The target is a DUF6894 domain-containing protein from Erythrobacteraceae.

Target sequence, possibly one domain of the protein: MPDFRFFLERGNMRSREVSFDLPDLSVVGHVAKQFARQHAAREIGTGHLNLAQEVTVLDCTDAVVARYPLADFLCVE

Starting nanobody binder, numbered sequentially along the chain: QVQLQESGGGLVQAGGSLRLSCAASGSISNFNTLGWYRQAPGKEREFVAAIFSSGSTSYRDSVKGRFTISRDNAKNTVYLQMNSLKPEDTAVYYCAAMRFSSWGTDTYWGQGTQVTVSS

Every structure and outcome here is a computed prediction, not a laboratory measurement.

## Positions 52 and 104

What does F52R+G104I do to the binder?

Prediction: The pair is expected to hurt, so the starting sequence remains the working design. Phe52 in CDR2 lies against the target's Val64 to Arg67, while Gly104 in CDR3 only grazes the target's His30. The mutant cannot be placed reliably, and neither change can be blamed alone.

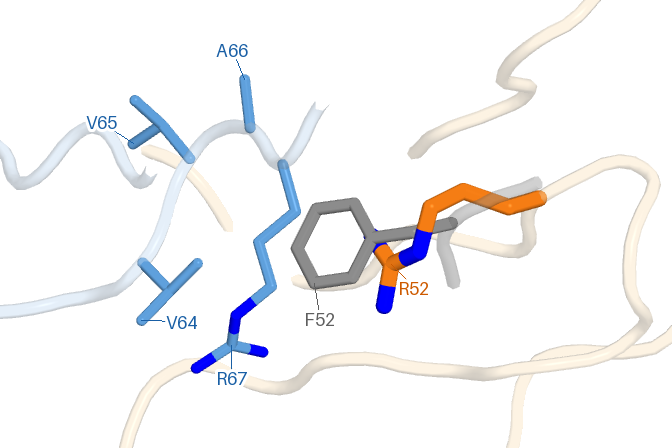
F52R by target Val64 to Arg67, with the old side chain gray, the new one orange and target residues blue. The close-ups each come from a single predicted structure, whose polar contacts are dashed; the text goes by what most predictions agree on, which may be fewer bonds.

## Aspartate at 52

How does F52D fare?

Prediction: It comes out about level and is not kept. The binder adopts a different pose, in which Asp52 trades phenylalanine's packing for a hydrogen bond to the target's His30 and a salt bridge with its Lys33. These polar contacts may offset the loss.

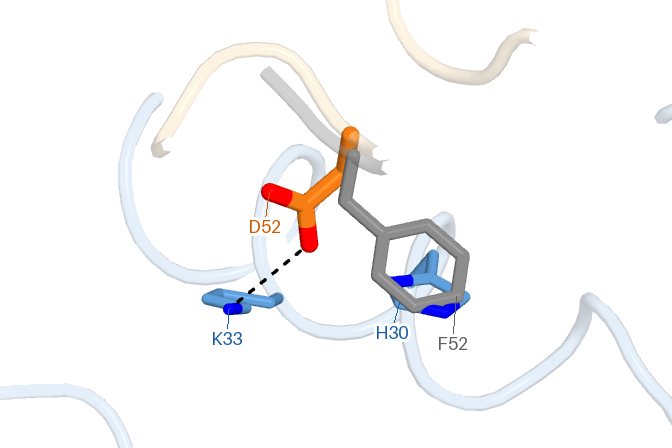
F52D with target His30 and Lys33, the old binder overlaid on the new pose.

## Asparagine at 33

What about T33N, in CDR1?

Prediction: This mutant comes out ahead and becomes the working design. Thr33 only brushed the target's Val65 to Arg67. Asn33 rests against target Ala66 and Tyr68 and hydrogen-bonds to the Arg67 backbone, suggesting that its amide has the reach to engage this strand.

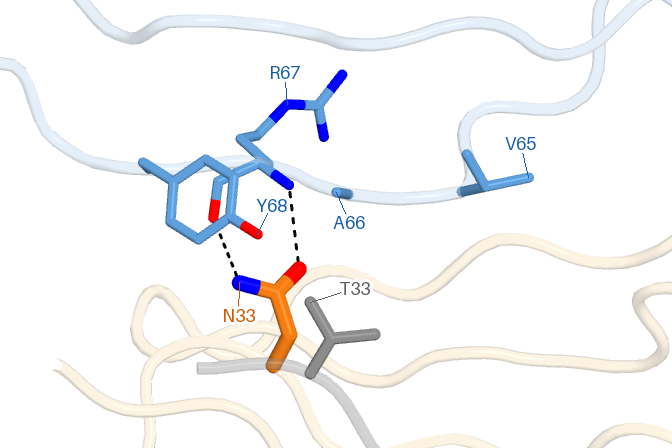
T33N with target Val65 to Tyr68.

## Positions 58 and 104

How do the aromatic rings of S58F+G104Y fare?

Prediction: The mutant is far inferior by the score and is dropped. Ser58 in CDR2 hydrogen-bonds to the target's Val64 backbone, which a phenylalanine side chain cannot do, and Gly104 skims target His30 and Lys33. Either ring might crowd the interface, but there is no dependable pose to check.

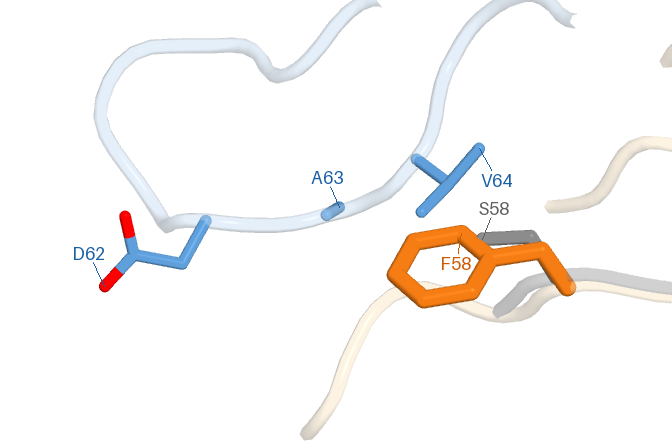
S58F overlaid on the earlier pose, with target Asp62 to Val64.

## Asparagine at 105

What happens with T105N, in CDR3?

Prediction: It is expected to help greatly and joins the working design. Thr105 touched the target's Gly29 and made a backbone hydrogen bond to its His30. Asn105 sits against His30 and hydrogen-bonds to target Lys33, while the binder's Phe100 gains contact with target Ser26, Gly29 and His30. The loop seems to settle better along this helix.

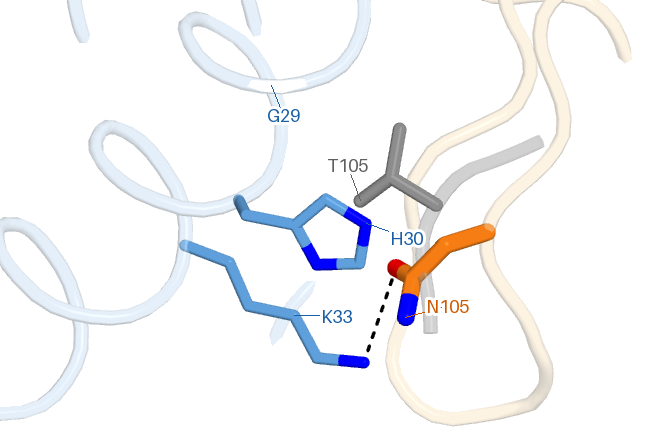
T105N with target Gly29, His30 and Lys33.

## Serine at 98

What does shortening a CDR3 side chain with M98S do?

Prediction: The mutant falls far behind, so Met98 stays. Methionine spans the target's Leu25 and Tyr68, whereas serine scarcely reaches Tyr68. The binder's Asn33 and Phe100 also lose packing, although Phe100 picks up target Lys33. The long nonpolar chain probably fills a space that supports its neighbors.

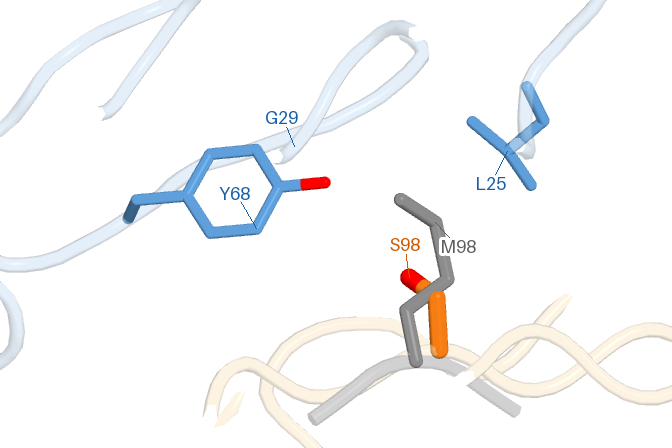
M98S with target Leu25, Gly29 and Tyr68.

## Asparagine at 101

Does S101N, also in CDR3, make a difference?

Prediction: The result is essentially a tie, and Ser101 stays. Both residues hydrogen-bond to the target's Lys33 through their backbone, which may be why the side chain matters little. The binder's Phe100 loses target Phe73 at no evident cost.

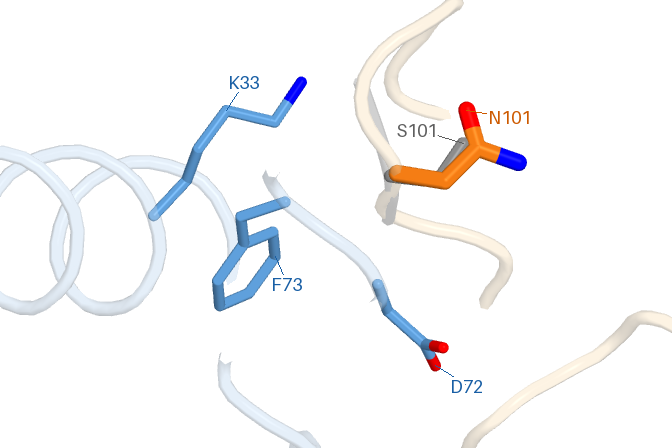
S101N with target Lys33, Asp72 and Phe73.

## Serine at 100

What if F100S removes a ring from CDR3?

Prediction: The score hardly moves, and Phe100 is retained. Ser100 still touches the target's Gly29, Tyr68 and Phe73 and adds a hydrogen bond to the Gly29 backbone. That may compensate for losing target Ser26 and His30. Elsewhere, the binder's Ser102 leaves target Leu74, and its Asn105 loses the bond to Lys33.

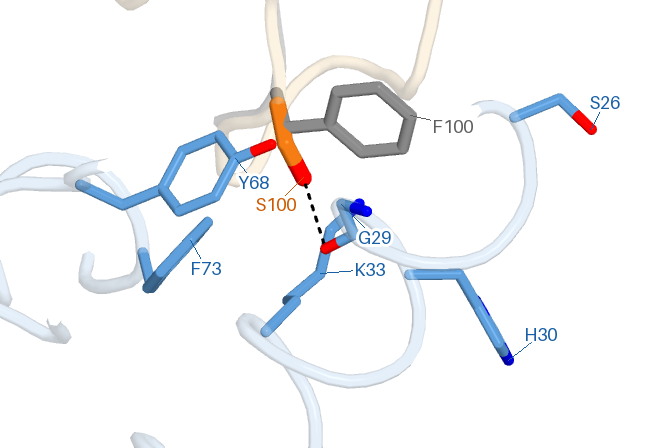
F100S with target Ser26, Gly29, His30, Lys33, Tyr68 and Phe73.

## Positions 102 and 107

How does a less polar CDR3, with S102A+T107L, compare?

Prediction: It is superior by the score, and both changes carry forward. Ala102 keeps serine's backbone-to-backbone hydrogen bond with the target's Asp72 and its contact with Leu74, and adds Phe73. Leu107 keeps threonine's contact with target Ser26 and adds Leu25. Extra hydrophobic packing is a plausible reason, though the credit cannot be divided.

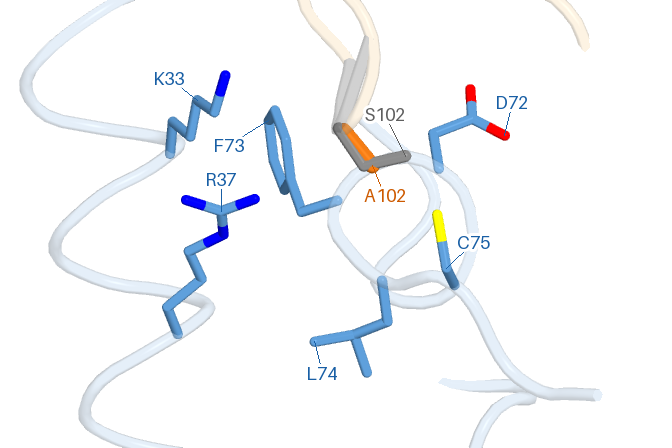
S102A with target Lys33, Arg37 and Asp72 to Cys75.

## Positions 33 and 101

What comes of N33Q+S101D?

Prediction: This pair comes out behind and is set aside. Gln33 keeps asparagine's contacts and adds a hydrogen bond to the target's Val65 backbone. Asp101 retains the backbone bond to target Lys33, and the binder's Gly104 gains one. However, binder residues Phe52 and Asn105 lose target Val65 and His30, respectively. These mixed shifts do not clearly explain the result.

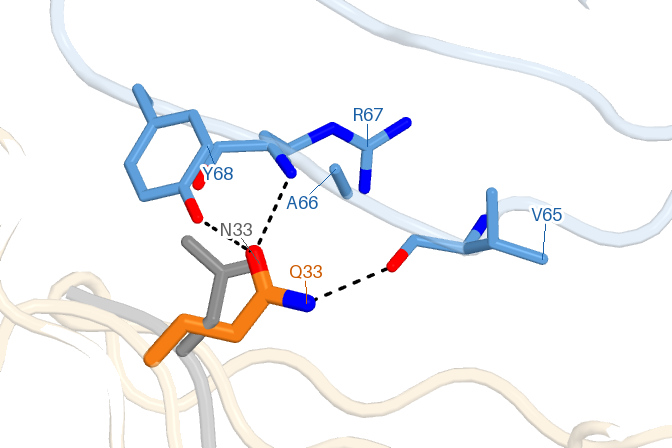
N33Q with target Val65 to Tyr68.

## Arginine at 107

What is the effect of the charge added by L107R?

Prediction: It is expected to hurt badly, so Leu107 stays. Arg107 still touches the target's Leu25 but not Ser26, and the pose shifts. The binder's Met98 and framework Trp109 both lose Leu25, and its Phe100 loses Ser26. A long, charged side chain probably disrupts this hydrophobic cluster.

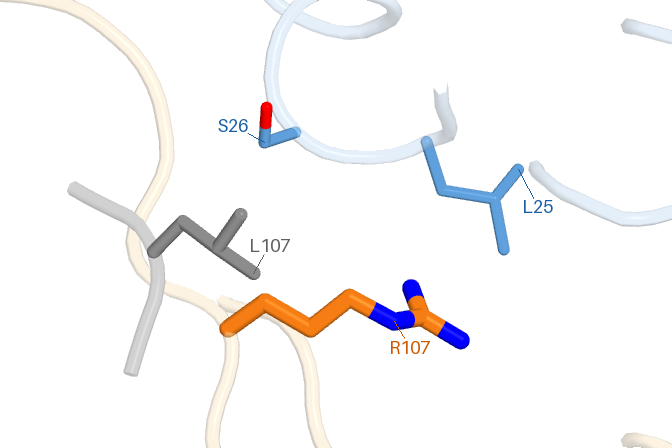
L107R with target Leu25 and Ser26.

## Isoleucine at 102

How does the bulkier A102I compare?

Prediction: It finishes about even and is not adopted. The backbone bond with the target's Asp72 and the contact with Leu74 persist. Ile102 exchanges target Phe73 for Cys75, while the binder's Trp103 loses Cys75, so the extra bulk seems merely to redistribute packing.

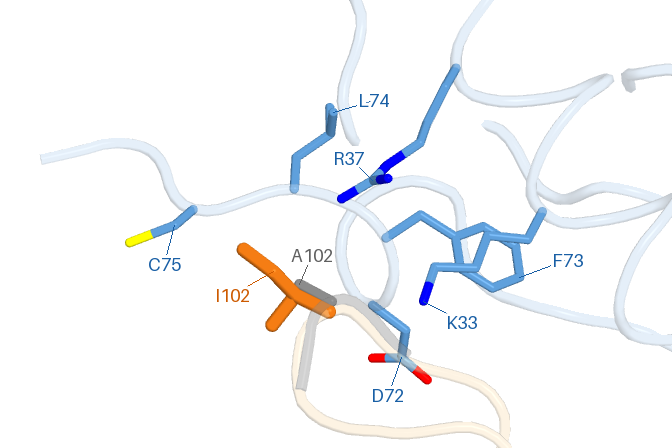
A102I with target Lys33, Arg37 and Asp72 to Cys75.

## Serine at 105

What about a smaller polar residue, with N105S?

Prediction: The mutant is far inferior by the score and is discarded. Ser105 loses the hydrogen bond to the target's Lys33 and only skims its Gly29, His30 and Tyr68. The binder's Asn33 also loses Tyr68, and its Phe100 loses Ser26 and His30. Serine may be too short to hold the loop in position.

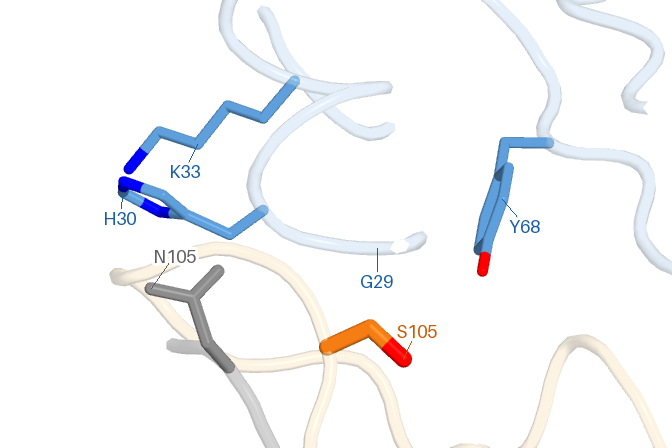
N105S with target Gly29, His30, Lys33 and Tyr68.

## Tryptophan at 105

And a larger residue, with N105W?

Prediction: It too lands far behind, leaving Asn105 in place. Trp105 meets the target's Gly29 and Tyr68 instead of His30 and Lys33, and the binder's Phe100 loses target Ser26, Gly29 and His30. Asparagine's advantage over threonine, serine and tryptophan may lie in its overall fit, since F100S lost the Lys33 bond without a clear penalty.

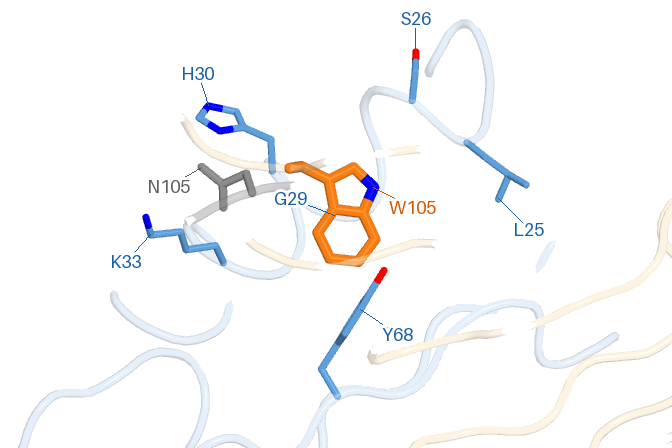
N105W with target Leu25, Ser26, Gly29, His30, Lys33 and Tyr68.

## Tryptophan at 33

What does N33W do in CDR1?

Prediction: This change is expected to hurt severely and is not kept. Asn33 fits against the target's Ala66 and Tyr68 while bonding to the Arg67 backbone. Tryptophan may be too large for that spot, but its contacts are unknown because no trustworthy pose emerges.

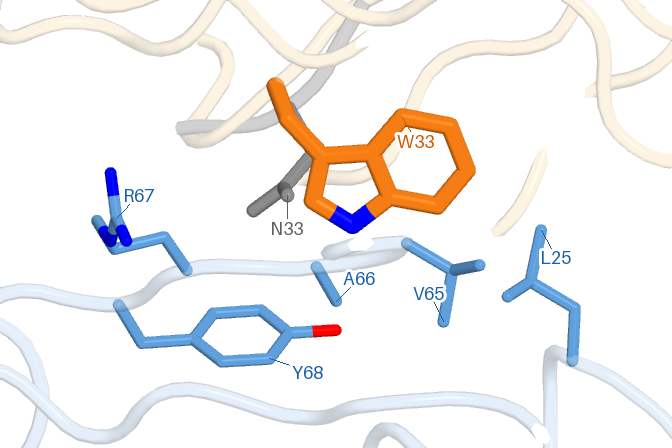
N33W overlaid on the earlier pose, with target Leu25 and Val65 to Tyr68.

## Positions 101 and 102

How do the branched side chains of S101T+A102V fare?

Prediction: The mutant is roughly on a par with the working design, which stands. The backbone bonds to the target's Lys33 and Asp72 survive. Val102 touches target Phe73 and Leu74 as alanine did, and Thr101 adds contact with Asp72, with no evident benefit.

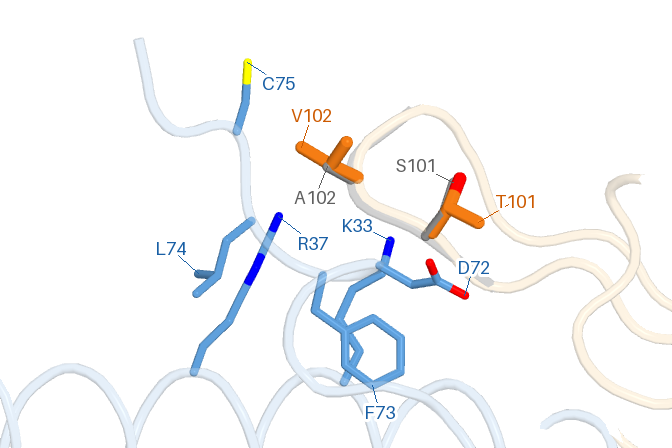
S101T+A102V with target Lys33, Arg37 and Asp72 to Cys75.

## What this target wants

The best design of the series carries T33N+S102A+T105N+T107L. It comes out far ahead of the start, with a confidently predicted interface.

Final sequence: QVQLQESGGGLVQAGGSLRLSCAASGSISNFNNLGWYRQAPGKEREFVAAIFSSGSTSYRDSVKGRFTISRDNAKNTVYLQMNSLKPEDTAVYYCAAMRFSAWGNDLYWGQGTQVTVSS

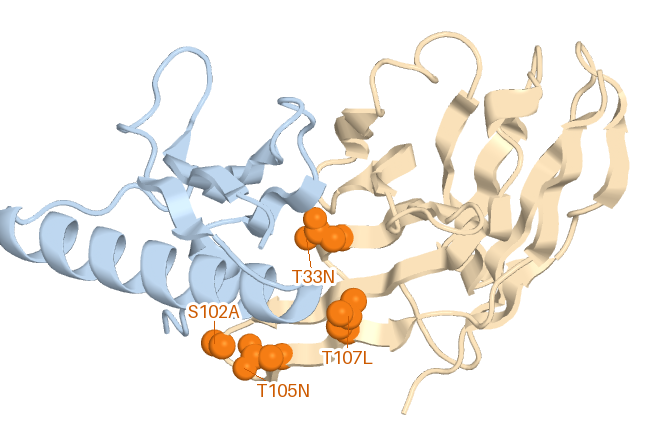
The final complex, with the target pale blue, the binder pale orange and side chains that differ from the start as orange spheres.

The predictions favor asparagine at binder positions 33 and 105, where a medium-sized amide reaches the target's Arg67 backbone and Lys33, respectively. They also favor a hydrophobic cluster around the target's Leu25, formed by the binder's Met98 and Leu107 with framework Tyr37 and Trp109. Binder residues Phe47, Phe52 and Ser58 cover the target's Ala63 to Arg67, though their individual importance is less clear.

Positions 100 to 102 appear more forgiving. Position 100 accepts phenylalanine or serine, while 101 and 102 bond through their backbones, with small polar residues tolerated at 101 and aliphatic ones at 102.

The predictions argue against tryptophan at 33 or 105, serine at 98 or 105, and arginine at 107. Enlarging Gly104 also calls for caution, although it was only tried alongside other changes.